# Minibinder variants against the RelE/StbE toxin

The target is a bacterial RelE/StbE replicon stabilization toxin.

Target sequence: MYEIKFSRKAAKFYQKVDTTTVRRLNAALSILAEDPFSHHSIKRLSGELKGSYRIRIGGIRIIYSVDDSQKIVYIEVIGFRGDVYKK

Starting binder sequence: ESNLSKREQLKEILELIKKAEKGDKEALEEALRRAKEYMEESGMPENAGVFDNMLKHGISPEDFKAIVKIVLAFVMSALQ

Every gain, loss or lack of change described here, like every structure, is computed rather than measured.

## 1. Position 70

The predicted effect on binding of leucine in place of binder Ile70, judged against the starting sequence, is neutral. From helix 4, isoleucine rests against target Leu29, while leucine also reaches Asn26 and Ser30. The two similarly sized hydrophobic side chains appear interchangeable, and the starting design remains the parent sequence.

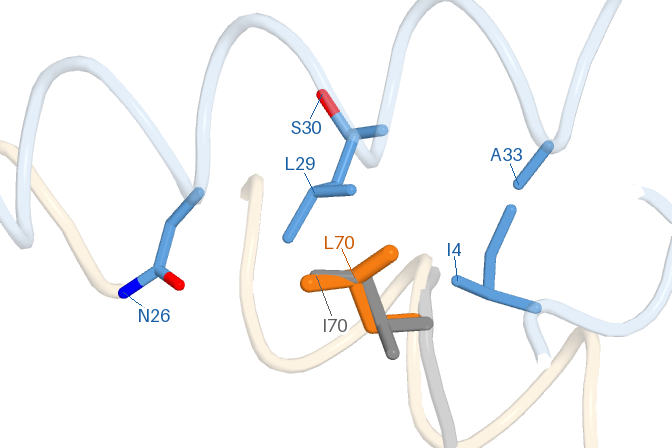
Leucine (orange) in place of binder Ile70 (gray), with target residues including Asn26, Leu29 and Ser30 in blue. In every panel, a dashed line is a polar contact in that particular model; the text follows the consensus of the predictions, so the two can differ.

## 2. Positions 57, 62 and 74

Combining leucine in place of His57, aspartate in place of Glu62 and aspartate in place of Phe74 is predicted to strongly disfavor complex formation. In the parent sequence, His57 meets target Val22, Glu62 grazes target Arg23, and Phe74 lies against target Glu3. The candidate cannot be placed reliably on the target, and it does not reveal which substitution is responsible.

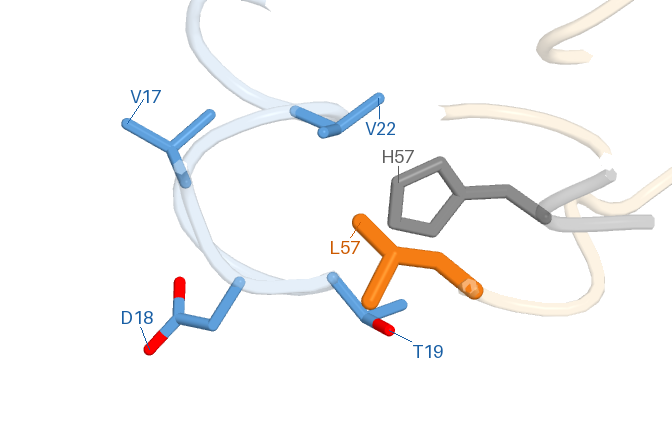
Leucine in place of His57, near target Val17, Asp18, Thr19 and Val22.

## 3. Position 50

With isoleucine in place of Val50, the modelled hold on the target is far looser than that of the parent sequence. Val50, on helix 3, nestles among target Phe6, Ala11 and Tyr14, whereas the candidate has no dependable bound structure. Isoleucine adds only a methylene group, which suggests that this hydrophobic site has very little spare room.

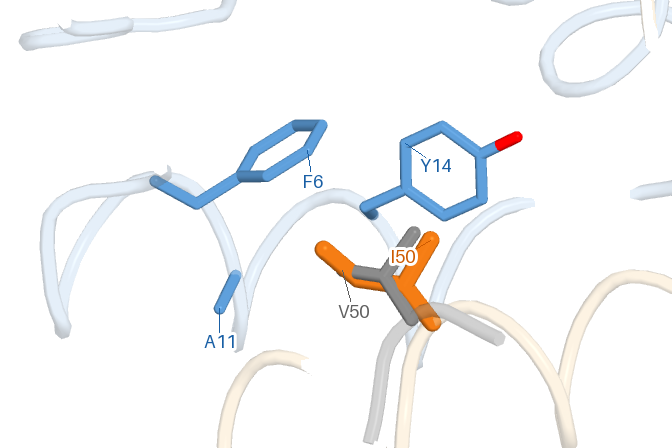
Isoleucine in place of Val50, beside target Phe6, Ala11 and Tyr14.

## 4. Position 50

The computed effect of tryptophan in place of Val50 is a large reduction in binding. No trustworthy complex emerges, so the new contacts are unknown. The bulky indole probably cannot fit the space that valine fills beside the rings of target Phe6 and Tyr14.

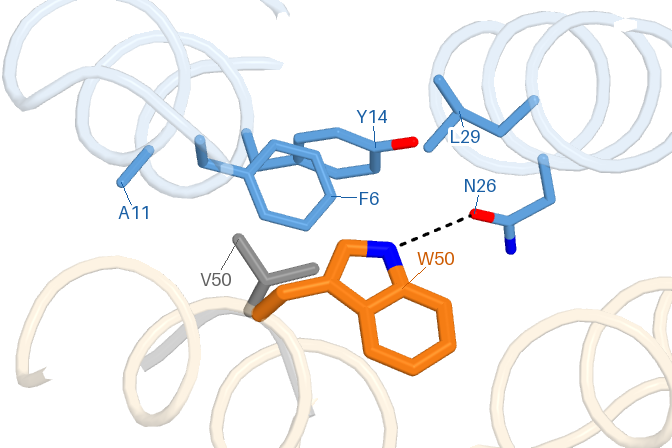
Tryptophan in place of Val50, with target Phe6, Ala11, Tyr14, Asn26 and Leu29.

## 5. Position 47

Tryptophan in place of Asn47 is expected to weigh heavily against complex formation. Asn47, on helix 3, hydrogen-bonds to the backbone of target strand residues Ile4 and Phe6, while the candidate's placement is uncertain. A small amide can both donate and accept hydrogen bonds along a strand, a pairing that tryptophan presumably cannot reproduce.

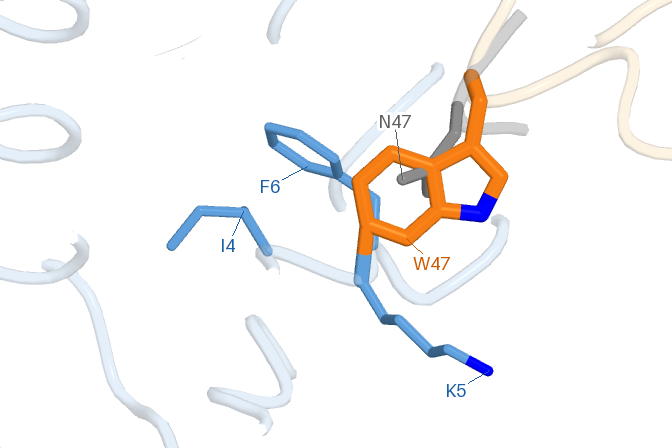
Tryptophan in place of Asn47, alongside target Ile4, Lys5 and Phe6.

## 6. Position 49

With glutamate in place of Gly49, the predicted hold on the target is much firmer. Glycine only brushes target Gln15, and glutamate only brushes Ala11 and Gln15, so contacts hardly explain the gain. Glutamate favors helices more than glycine does and may steady helix 3, which carries Asn47 and Val50. This candidate becomes the parent sequence.

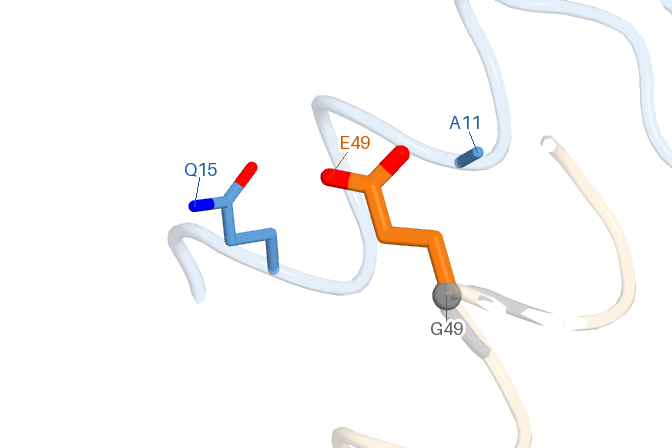
Glutamate in place of Gly49, near target Ala11 and Gln15.

## 7. Position 46

The modelled effect of lysine in place of Glu46, judged against the new parent sequence, is a steep reduction in binding. From helix 3, Glu46 lies against target Phe6, Ser7, Arg8 and Ala11 and forms a salt bridge with Arg8. The candidate gives no reliable complex, plausibly because reversing the charge turns that attraction into repulsion.

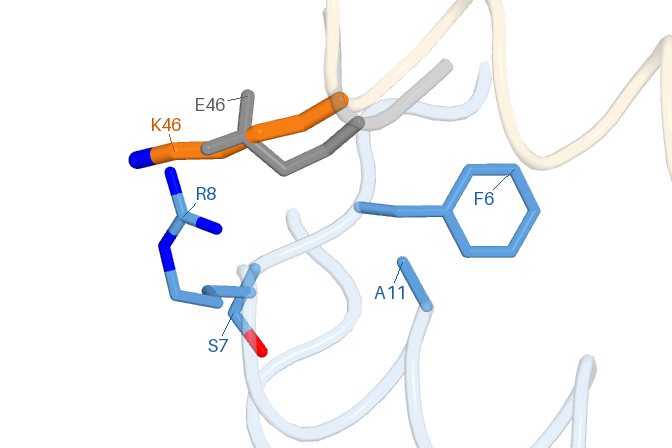
Lysine in place of Glu46, overlaid on the parent's pose beside target Phe6, Ser7, Arg8 and Ala11.

## 8. Positions 47, 57 and 73

Together, glutamate in place of Asn47, leucine in place of His57 and methionine in place of Ala73 are predicted to greatly disfavor complex formation. The original residues meet the target at its Ile4 and Phe6 backbone, Val22 and Met1, respectively, and their replacements cannot be positioned with confidence. Losing the Asn47 hydrogen bonds may contribute, but no substitution is isolated here.

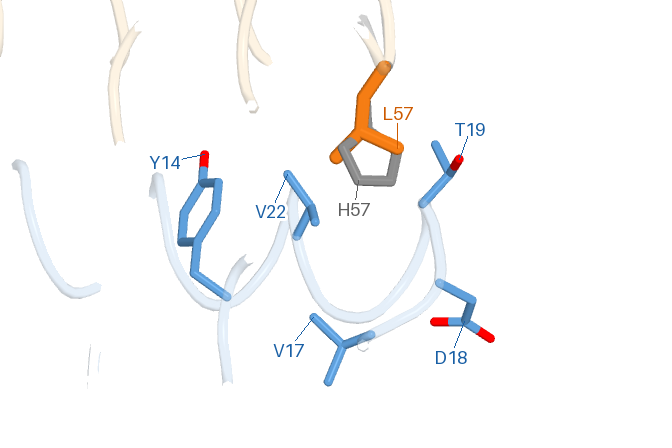
Leucine in place of His57, overlaid on the parent's pose near target Tyr14, Thr19 and Val22.

## 9. Position 77

With glycine in place of Ser77, the computed hold on the target is firmer. Serine, on helix 4, touches and hydrogen-bonds to target Glu3, which glycine scarcely reaches. The contacts do not account for the improvement, though they suggest that this hydrogen bond is dispensable, as exposed ones often are. Gly77 is carried forward.

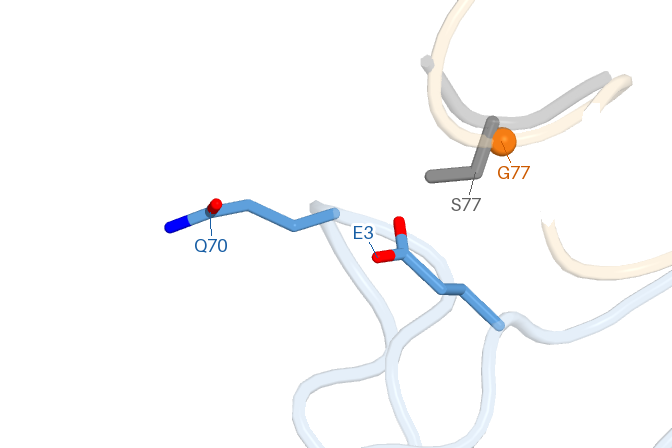
Glycine in place of Ser77, with target Glu3 and Gln70.

## 10. Position 39

The predicted effect of alanine in place of Met39 is an improvement in binding. Neither residue keeps lasting contact with the target from this site on helix 2, but binder His57 gains a hydrogen bond to target Thr19. The smaller side chain may act indirectly, by letting the binder's helices settle differently. Ala39 joins the parent sequence.

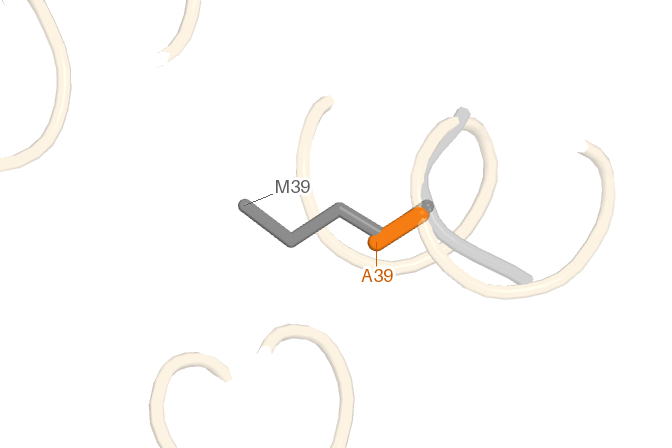
Alanine in place of Met39, with no target residue close enough to be drawn.

## 11. Position 50

Tyrosine in place of Val50 is expected to strongly disfavor complex formation. Tyrosine still meets target Phe6 and Tyr14 and adds a hydrogen bond to Asn26, but loses Ala11. Elsewhere, binder Glu49 and Met54 gain packing against target Ala11 and Val22, respectively, while His57 loses its bond to target Thr19 and Ile70 leaves target Ser30. As with isoleucine and tryptophan, excess bulk seems the likely problem, and the new contacts do not compensate.

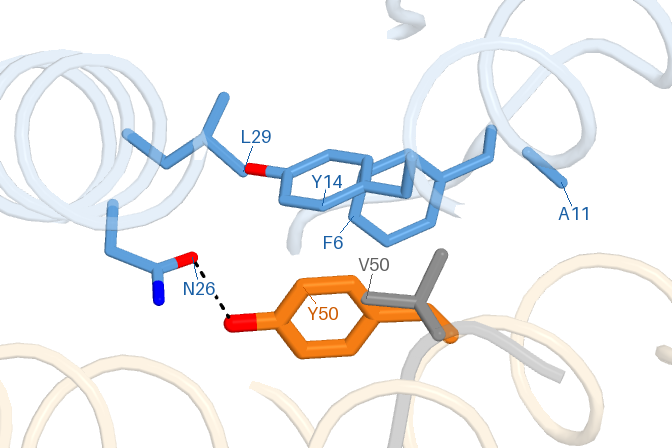
Tyrosine in place of Val50, among target Phe6, Ala11, Tyr14, Asn26 and Leu29.

## 12. Position 74

With aspartate in place of Phe74, this time alone, the modelled hold on the target is far looser. Phe74 now only skims target Glu3, yet the candidate has no credible bound arrangement, so direct contacts offer little explanation. The ring may support the binder's own packing around helix 4, a role that a short, charged side chain would fill poorly.

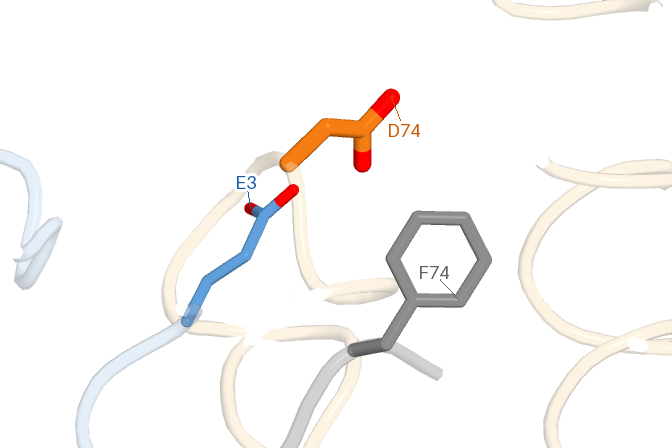
Aspartate in place of Phe74, overlaid on the parent's pose next to target Glu3.

## 13. Positions 42, 69 and 76

The joint computed effect of valine in place of Ser42, threonine in place of Lys69 and leucine in place of Met76 is an improvement in binding. Position 42, on helix 2, has no persistent target contact before or after. On helix 4, Thr69 stays against target Ser30 and Glu34 but gives up lysine's salt bridge to Glu34 and its contact with target Met1, which Leu76 now grazes. Binder Met44 and His57 gain packing against target Lys5 and Thr19, respectively. No single substitution can be credited, and all three are carried forward.

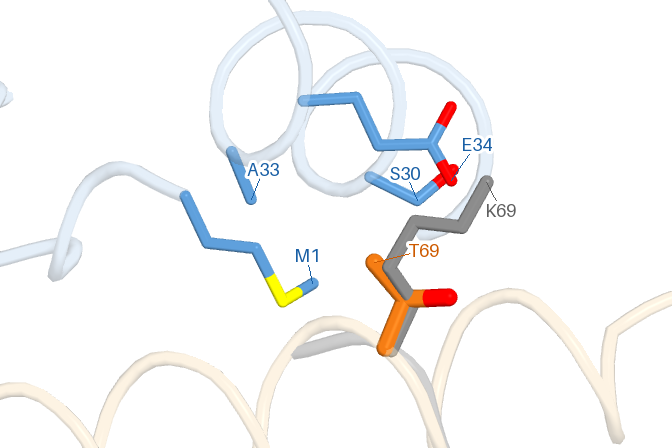
Threonine in place of Lys69, with target Met1, Ser30, Ala33 and Glu34.

## 14. Position 70

Histidine in place of Ile70 is predicted to sharply disfavor complex formation. Ile70 sits against the target helix at Asn26, Leu29 and Ser30, whereas the candidate's binding mode is unresolved. A flat, polar imidazole is probably a poor partner for the hydrophobic side chain of target Leu29.

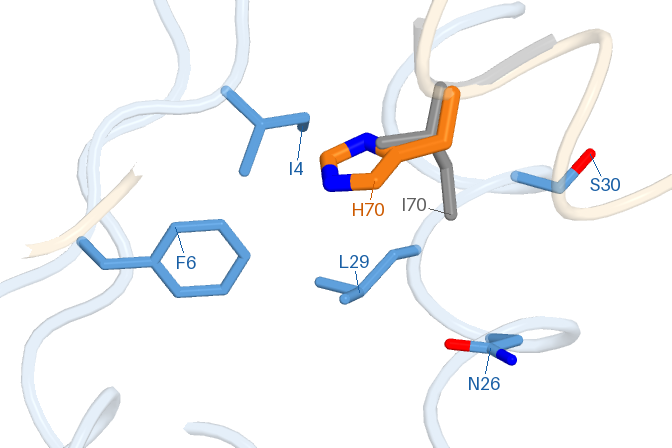
Histidine in place of Ile70, near target Ile4, Phe6, Asn26, Leu29 and Ser30.

## 15. Positions 46, 47 and 49

With tyrosine in place of Glu46, tryptophan in place of Asn47 and isoleucine in place of Glu49, the expected hold on the target is much looser. In the parent sequence, Glu46 covers target Phe6 through Arg8 and Ala11, Asn47 bonds to the target strand, and Glu49 lightly touches target Ala11. The new contacts cannot be assigned reliably. Tryptophan at 47 is damaging alone in candidate 5 and may suffice to explain the loss.

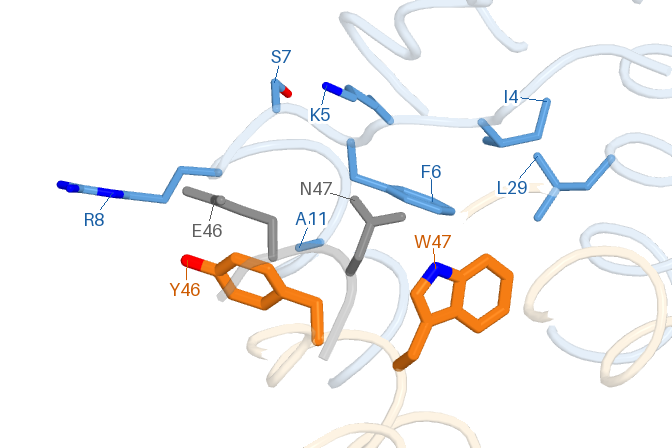
Tyrosine in place of Glu46 and tryptophan in place of Asn47, with target Ile4 through Arg8, Ala11 and Leu29.

## 16. Position 70

The predicted effect of leucine in place of Ile70, judged against the current parent sequence, is again neutral. Both residues contact target Asn26, Leu29 and Ser30. Set beside the histidine result, this suggests that aliphatic character matters more here than where the side chain branches. Ile70 stays.

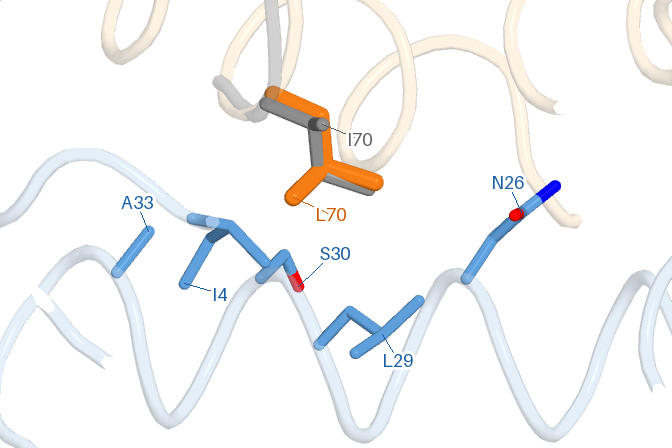
Leucine in place of Ile70, beside target Ile4, Asn26, Leu29, Ser30 and Ala33.

## 17. Position 53

Alanine in place of Asn53 is expected to leave complex formation essentially unaffected. From helix 3, asparagine touches target Tyr14 and Gln15. Alanine keeps only Tyr14, and binder His57 loses its packing against target Thr19, so the lost contacts appear to contribute little. The parent sequence keeps Asn53.

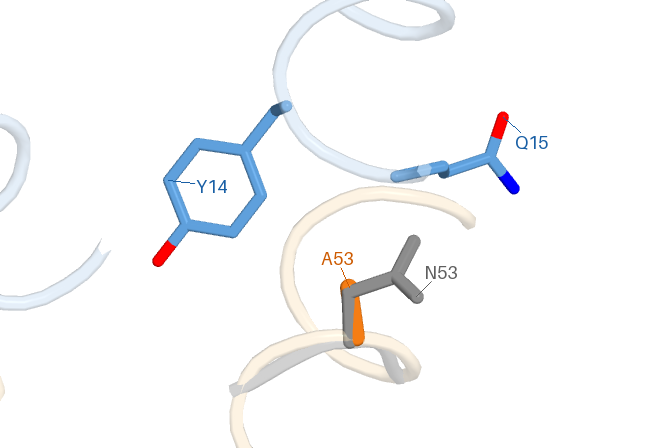
Alanine in place of Asn53, next to target Tyr14 and Gln15.

## 18. Positions 44, 47 and 49

With aspartate in place of Met44, tyrosine in place of Asn47 and glycine in place of Glu49, the computed hold on the target is far looser. Loop position 44 loses its contact with target Lys5. Tyr47 lies against target Ile4 and Phe6 but keeps the backbone hydrogen bond only to Ile4. Gly49 grazes target Gln15 instead of Ala11, and binder Ile70 leaves target Ser30. Glycine undoes the favorable substitution of candidate 6, although each substitution's share of this loss is unknown.

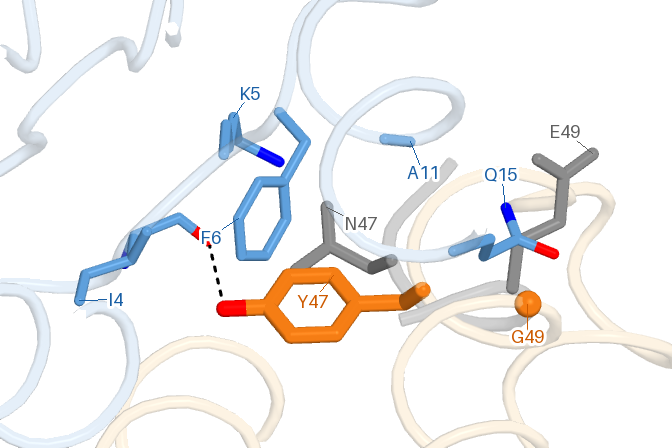
Tyrosine in place of Asn47 and glycine in place of Glu49, with target Ile4, Lys5, Phe6, Ala11 and Gln15.

## The resulting design

Candidate 13 is the best overall, with far better predicted binding than the starting design and a confidently modelled interface. It carries Ala39, Val42, Glu49, Thr69, Leu76 and Gly77.

Final binder sequence: ESNLSKREQLKEILELIKKAEKGDKEALEEALRRAKEYAEEVGMPENAEVFDNMLKHGISPEDFKAIVTIVLAFVLGALQ

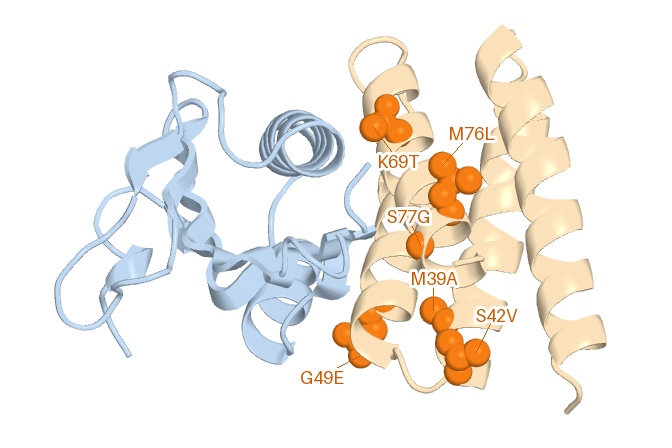
The whole final complex, with the target in pale blue, the binder in pale orange and the side chains that differ from the start as orange spheres.

## What the predictions favor

The predictions favor a close fit between binder helix 3 and the target's N-terminal strand and adjoining helix. This means glutamate at 46 near target Arg8 (although their salt bridge is absent from the final model), asparagine at 47 to bond with the backbone of target Ile4 and Phe6, and a compact valine at 50 among target Phe6, Ala11 and Tyr14. Glutamate is much preferred to glycine at 49, while position 53 tolerates alanine.

On helix 4, they favor isoleucine or leucine at 70 against target Leu29, and keeping Phe74 despite its scant target contact. Neither the Lys69 salt bridge nor the Ser77 hydrogen bond appears necessary, and glycine at 77 is preferred, as is alanine at 39 away from the interface. The final model also pairs binder Met44 with target Lys5, Met54 with Tyr14, His57 with Thr19 and its neighbors, Glu62 and Asp63 with Arg23, Ala66 with Asn26, and Leu72 and Ala73 with Met1, though none of these binder positions is varied alone.

The predictions argue against a positive charge at binder position 46, a bulky ring at 47, anything larger than valine at 50, histidine at 70 and aspartate at 74.